# A nanobody against a glutamyl-tRNA reductase dimerisation domain-containing protein

The starting design was a 125-residue nanobody, modelled against a largely helical target, the tetrapyrrole biosynthesis glutamyl-tRNA reductase dimerisation domain-containing protein of the Parcubacteria group. All structures and binding outcomes here were computed, and none was checked by experiment.

Target sequence: MPTQIEQDILKELGIDSLPPERQEEVLTAMTEAVLKRIILRLVETLADEKRTQLEEVGHSGDSAKISQFLADNIPNYEELVREEAVKFKKDMQIMVDGLLA

Starting nanobody: QVQLQESGGGTVQPGGSLKLSCSAAPEISGSLKVMGWFRQAPGQEREFVAGINLVFGPTYYADSVKGRFTISRDNAMNAVYLQMNSVKAEDTAVYYCAAQRKLGLVIRTSGIDYWGQGTQVTVSS

Predicted complex (target, then binder):
Amino acid sequence: MPTQIEQDILKELGIDSLPPERQEEVLTAMTEAVLKRIILRLVETLADEKRTQLEEVGHSGDSAKISQFLADNIPNYEELVREEAVKFKKDMQIMVDGLLA
Amino acid sequence: QVQLQESGGGTVQPGGSLKLSCSAAPEISGSLKVMGWFRQAPGQEREFVAGINLVFGPTYYADSVKGRFTISRDNAMNAVYLQMNSVKAEDTAVYYCAAQRKLGLVIRTSGIDYWGQGTQVTVSS
Repeated sequence: MPTQIEQDILKELGIDSLPPERQEEVLTAMTEAVLKRIILRLVETLADEKRTQLEEVGHSGDSAKISQFLADNIPNYEELVREEAVKFKKDMQIMVDGLLA
Repeated sequence: QVQLQESGGGTVQPGGSLKLSCSAAPEISGSLKVMGWFRQAPGQEREFVAGINLVFGPTYYADSVKGRFTISRDNAMNAVYLQMNSVKAEDTAVYYCAAQRKLGLVIRTSGIDYWGQGTQVTVSS
């Protein structure tokens, strides 16, 4: 069962009447896409010499190490994440139209 | 044994405050990427309340609690809290802590790896 956040997204996109399995497919695709865009935004913001370090810390899988690395090297990363999520939401209609066609 | 442990539930008057805690077992705490709180009132389905992304930082709230509840974490990321302010009768429910290991922007019910056993919150005059 989707969370209220996910239900709100489905309703805004006009797909809340789709079968549950189709809703899950769309939500999975969207969450993966926004994550990739956020990672790209953060990588592009990092100094070149830090980008390899992010990859290494990401391989550790430790959330605290990753969070600390971001805080140390991109002090406003939380705002950048929010900005990218907002931009992705604006672009989402084209993606959803493609999945429904 | 117990992977997520809730505490802090109890009875509170309308307009009052209560703080819930959820501790993650040390063996899983570093692997958790998103955590949140859900609640279930009698006769209703379990519903999302609040979430926090332990990697990227953002917090998220259901509309019914926005402005009244705050989710937070400790610096070691082995515990999360739910500060409940200005509570209402409709906040009466069992509150469950939930955690997911897969990185995503928000918690997804389909991706939850661990659930707590729940703690009762009762708002009564």

Residues are numbered sequentially along each chain, not by an antibody scheme. The binder's CDR1 lay against target G61 and S63, CDR2 reached a hydrophobic patch between helices, and CDR3 ran along the helix bearing E24 to I38. Framework residues covered the target's N-terminus. Each step altered the parent sequence, meaning the best design up to that point.

## CDR3 and the edge of CDR2

Step 1 changed L to F at position 105 and R to K at position 108. Binder L105 had rested on target V34 and I38, while R108 had salt-bridged E6 and E24, hydrogen-bonded to T28 and lain against L27 and T31. The variant was predicted to engage the target far less strongly than the parent sequence did, and no reliable pose emerged. Lysine keeps the charge but lacks arginine's broad hydrogen-bonding head, and phenylalanine is bulkier than leucine, so either could have been responsible.

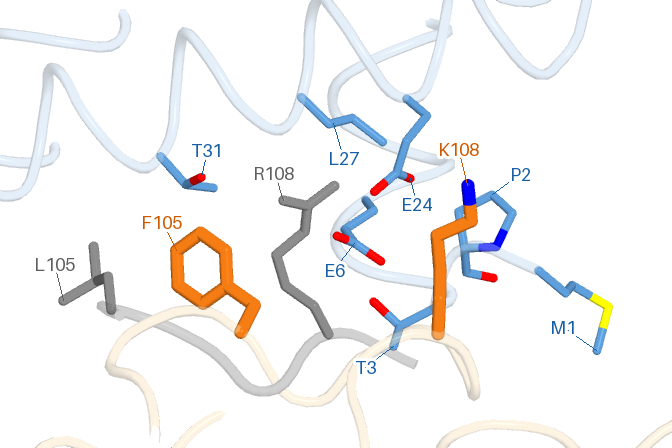
R to K at 108 and L to F at 105, overlaid on the parent pose near target E6, E24 and L27, with old side chains gray, new ones orange and target residues blue. In every panel, a dashed line is a polar contact in that particular model; only those that persist from model to model count as bonds in the text.

Step 2 changed L to H at position 54 and L to I at position 103. L54 had only grazed target S63 and S67, and L103 had leaned on L35. The pair was flagged for a possible affinity loss. Both new residues kept the same partners, and binder G30 even added a hydrogen bond to S63, so the contacts did not explain the result.

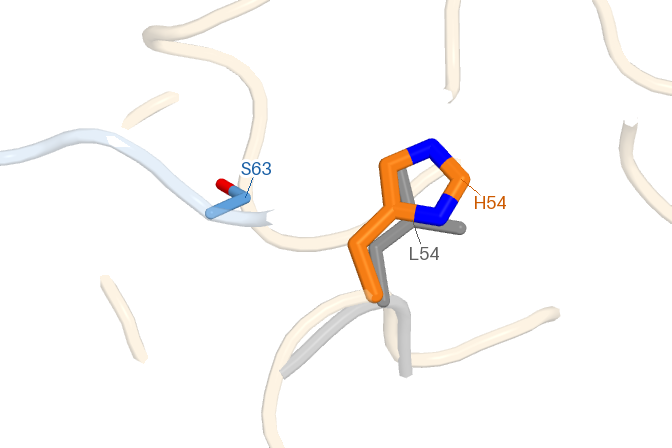
L to H at 54, beside target S63.

## The S63 region and the neighbouring helices

Step 3 changed G to S at position 30 and G to R at position 57. G30 had shared a backbone hydrogen bond with target S63, and G57 had scarcely reached E78. Adding these substitutions was expected to tighten binding, and the variant became the parent sequence. S30 bonded further to S63. R57 formed a salt bridge with E78, lay along Y77 and hydrogen-bonded to S67 and Y77, while the backbone of binder V55 also bonded to Y77. A long cationic side chain plausibly suited this acidic, aromatic site, though serine may have shared the credit.

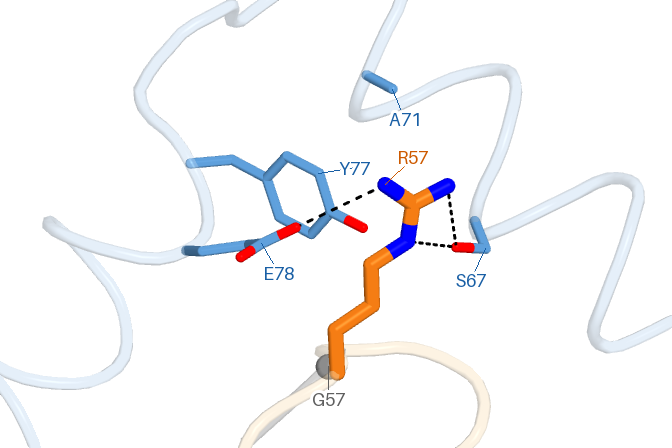
G to R at 57, among target S67, A71, Y77 and E78.

Step 4 changed S to F at position 30 and L to G at position 105. S30 had hydrogen-bonded to target S63, and L105 had covered V34 and I38. This was likely a large setback, as the variant found no dependable placement. A ring may have crowded the close approach to S63, and glycine would have left a hydrophobic surface bare.

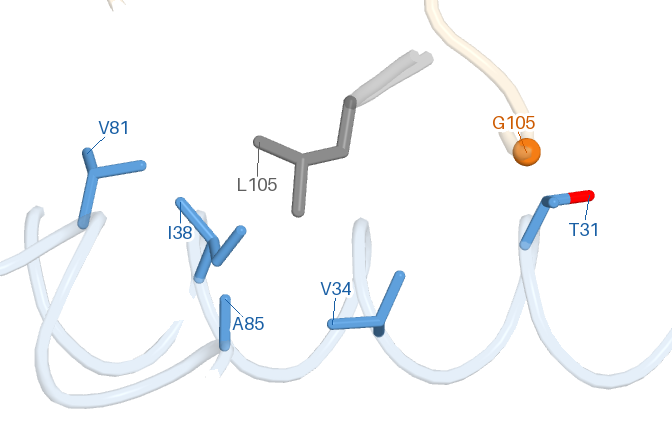
L to G at 105, overlaid on the parent pose near target T31, V34 and I38.

Step 5 changed R to Y at position 57 and R to S at position 108. R57 had paired with target E78, and R108 with E6 and E24. What this produced, by prediction, was much weaker binding, with no settled pose. Neither replacement was charged, so the binder presumably lost its hold on both acidic sites at once.

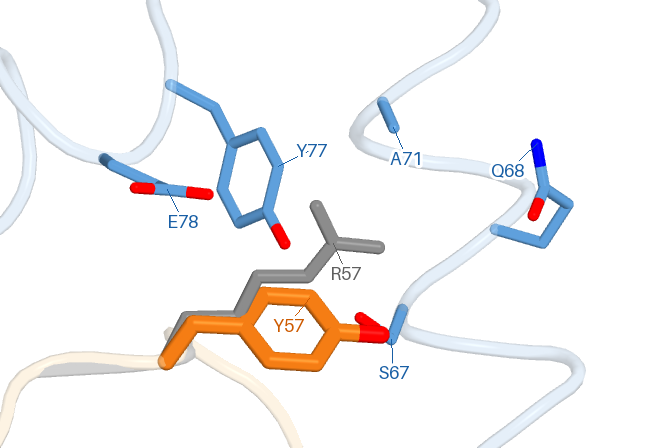
R to Y at 57, overlaid on the parent pose near target S67, Y77 and E78.

Step 6 changed K to M at position 33 and L to I at position 105. K33 had hydrogen-bonded to the backbone of target G61 and touched S63, and L105 still lay on V34 and I38. In the model, the variant engaged the target more strongly than the parent sequence did, and replaced it. M33 lay against G61 and S63 without the hydrogen bond, I105 retained only V34, and binder R108 slipped off T31. These contacts did not account for the gain, although methionine may have avoided the cost of partly burying a charge.

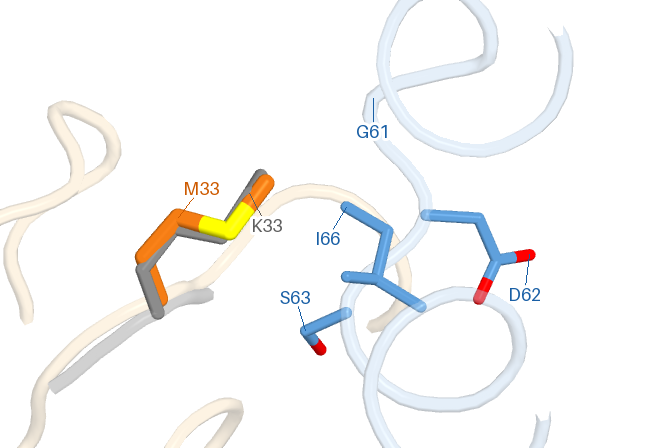
K to M at 33, beside target G61, D62, S63 and I66.

Step 7 changed L to M at position 32 and V to Y at position 55. The backbone of L32 had bonded to target S63. V55 had nestled against S63 and I66, its backbone bonding to S67 and Y77. The prediction flagged a possible large affinity loss and gave no trustworthy pose. Since methionine could offer the same backbone bond, crowding by tyrosine seemed the likelier cause.

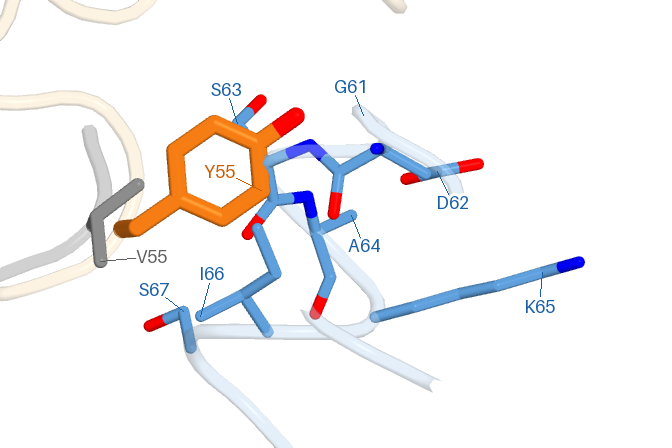
V to Y at 55, overlaid on the parent pose near target S63, I66 and S67.

## The hydrophobic patch and the acidic site

Step 8 changed S to N at position 30 and F to Y at position 56. S30 had bonded to target S63, and F56 had sat among L35, I38, L70 and V81. Adding the pair was expected to weaken binding greatly, and the complex could not be modelled with confidence. A hydroxyl may have been unwelcome in so nonpolar a patch, but the larger side chain at 30 could also have mattered.

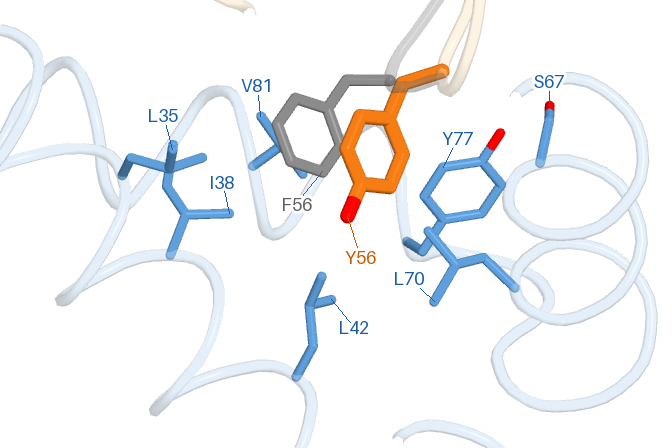
F to Y at 56, overlaid on the parent pose among target L35, I38, L70 and V81.

Step 9 changed I to P at position 107 and R to K at position 108. I107 had brushed target T3, while R108 had bridged E6 and E24. This was likely a severe setback, with no convincing pose. Lysine had now failed alongside different partners, suggesting that charge alone was insufficient, though proline may itself have distorted CDR3.

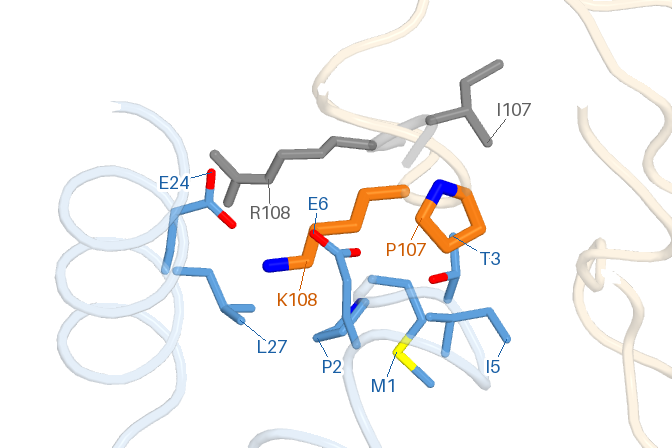
R to K at 108 and I to P at 107, overlaid on the parent pose near target T3, E6 and E24.

Step 10 changed M to L at position 33 and R to T at position 108. M33 had lain on target G61 and S63, and R108 had engaged E6, E24, L27 and T28. The computed result was far weaker binding, with the placement unresolved. Short, neutral threonine could hardly have spanned the glutamates, making it a stronger suspect than the conservative change at 33.

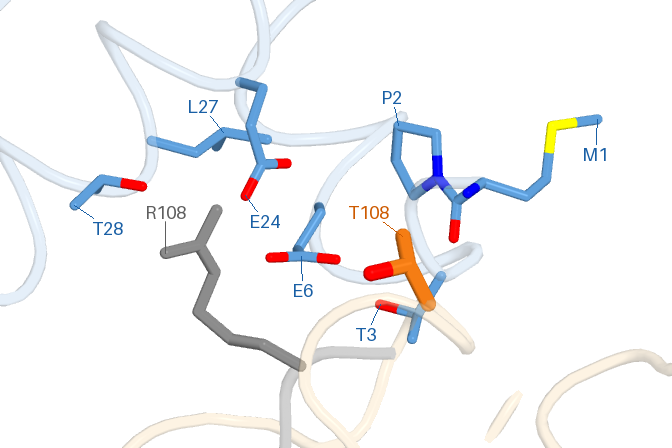
R to T at 108, overlaid on the parent pose near target E6, E24, L27 and T28.

Step 11 changed F to W at position 56 and K to Y at position 102. F56 had occupied the hydrophobic patch, whereas K102 had only skimmed target E32. The variant was predicted to engage the target much less strongly than the parent sequence did, and yielded no credible pose. Tryptophan may have been too large, and losing a positive charge near E32 may have contributed.

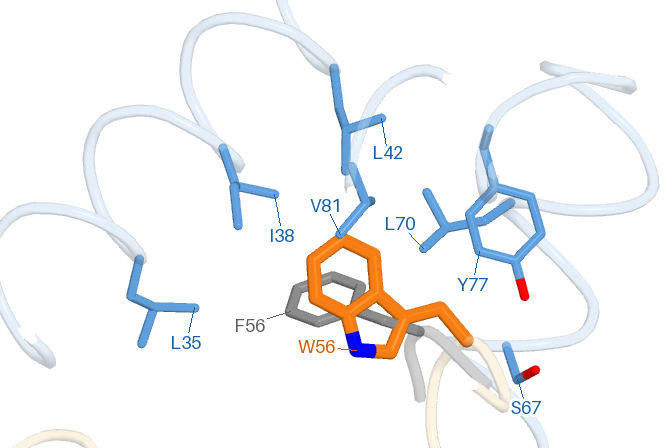
F to W at 56, overlaid on the parent pose among target L35, I38, L70 and V81.

Step 12 changed F to L at position 56 and G to L at position 104. F56 had contacted target L35, I38, L70 and V81, and G104 had just reached T31. The flag here was a possible affinity loss. L56 kept I38 and V81 but let go of L35 and L70, while L104 made only glancing contact with T31, E32 and L35. Binder R108 regained T31, yet leucine apparently underfilled the patch.

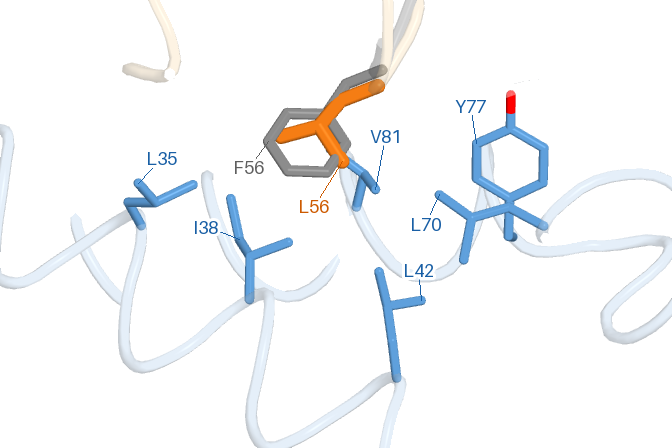
F to L at 56, among target L35, I38, L70 and V81.

## The loops around the patch

Step 13 changed S to D at position 29 and S to I at position 30. S29 had lightly touched target S63, to which S30 was hydrogen-bonded. Adding these substitutions was expected to make binding far weaker, and no firm pose was found. Aspartate may have been repelled by target D62, and isoleucine, like the other larger residues tried at 30, may have obstructed the backbone's approach.

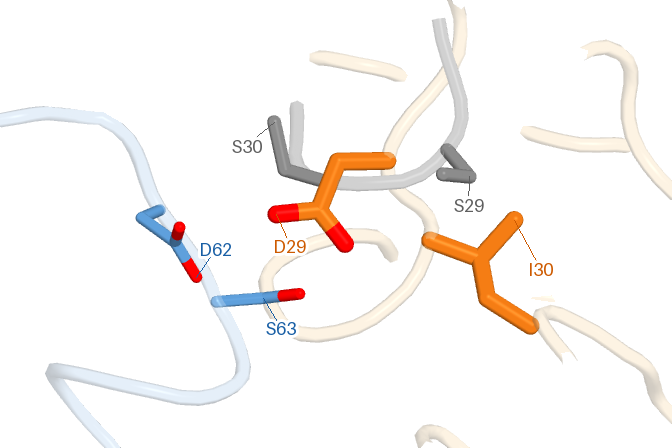
S to D at 29 and S to I at 30, overlaid on the parent pose beside target D62 and S63.

Step 14 changed P to L at position 58 and G to Y at position 111. Neither original residue had made lasting contact with the target. This was likely an improvement, and it was carried forward as the parent sequence. L58 settled on target V81, and Y111 grazed T28 and T31. Binder I105 gained L35, and R108 recovered T31. The benefit probably came from wider nonpolar coverage, though it could not be assigned to either substitution alone.

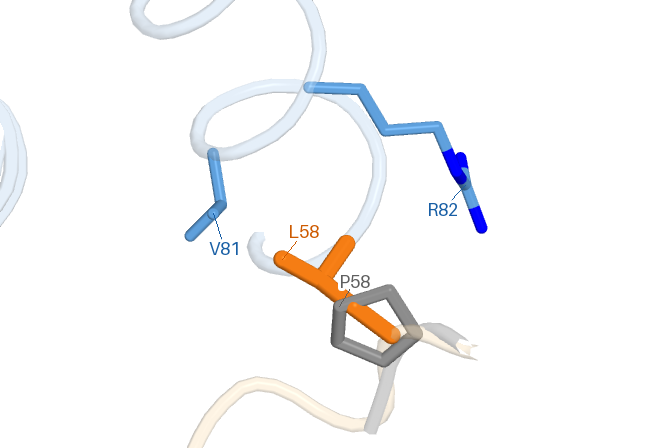
P to L at 58, beside target V81 and R82.

Step 15 changed L to P at position 54 and L to E at position 103. L54 had lain at the fringe of target S63 and S67, and L103 had rested on L35. What the pair produced in the model was weaker binding. P54 gained a backbone hydrogen bond to S67, and binder S30 added one to S63, but E103 merely brushed L35 and I39. Placing a carboxylate beside these nonpolar residues plausibly outweighed the new bonds.

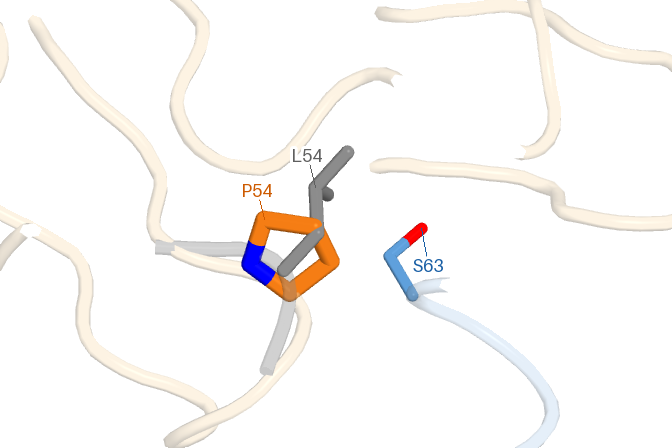
L to P at 54, beside target S63.

Step 16 changed S to F at position 31 and F to Y at position 56. S31 had been in faint contact with target G61, and F56 had filled the hydrophobic patch. The variant was predicted to engage the target less strongly than the parent sequence did. F31 only skimmed S60 and G61. Y56 kept phenylalanine's partners, but binder L58 lost V81. Tyrosine could therefore fit, perhaps at the price of burying its hydroxyl, and the pose lost in step 8 was not attributable to it alone.

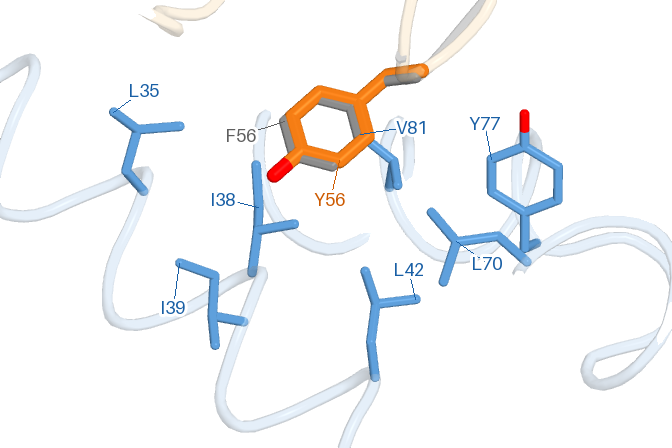
F to Y at 56, among target L35, I38, L70 and V81.

Step 17 changed V to M at position 55 and L to F at position 103. V55 had fitted against target S63 and I66 with a backbone bond to Y77, and L103 had covered L35. The pair was flagged for a possible large affinity loss. M55 retained only I66. F103 touched T31 as well as L35, but binder R108 lost T31 and M33 lost S63. The bigger side chains seemed to have displaced their neighbours' contacts.

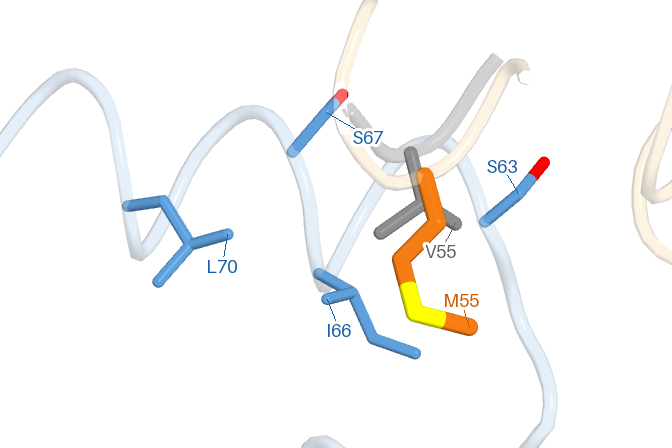
V to M at 55, near target S63, I66, S67 and L70.

## The whole interface

The best design came from step 14 and carried S30, M33, R57, L58, I105 and Y111. Its modelled interface was confident, and it was predicted to bind far better than the starting design.

Final nanobody: QVQLQESGGGTVQPGGSLKLSCSAAPEISSSLMVMGWFRQAPGQEREFVAGINLVFRLTYYADSVKGRFTISRDNAMNAVYLQMNSVKAEDTAVYYCAAQRKLGIVIRTSYIDYWGQGTQVTVSS

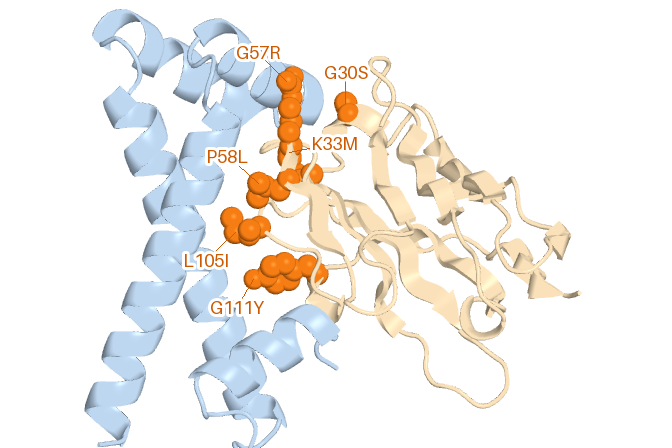
The final complex, with the target pale blue, the binder pale orange and side chains that differ from the start as orange spheres.

Because substitutions came in pairs, preferences at single positions remained inferences. The predictions favored arginine at binder position 108, between target E6 and E24, and at 57, beside Y77 and E78. They favored phenylalanine at 56 in the patch of target L35, I38, L70 and V81, with aliphatic support from binder L58, L103 and I105. Near target S63 they favored small residues, serine at 30 and valine at 55, together with uncharged methionine at 33. Binder F38 and F48, never varied, covered the target's N-terminus.

The changes to avoid, by the same predictions, were replacing R108, even with lysine, adding bulk at 30 or 55, altering the size or polarity of F56, and exchanging the aliphatic side chains at 103 and 105 for a ring, a charge or glycine.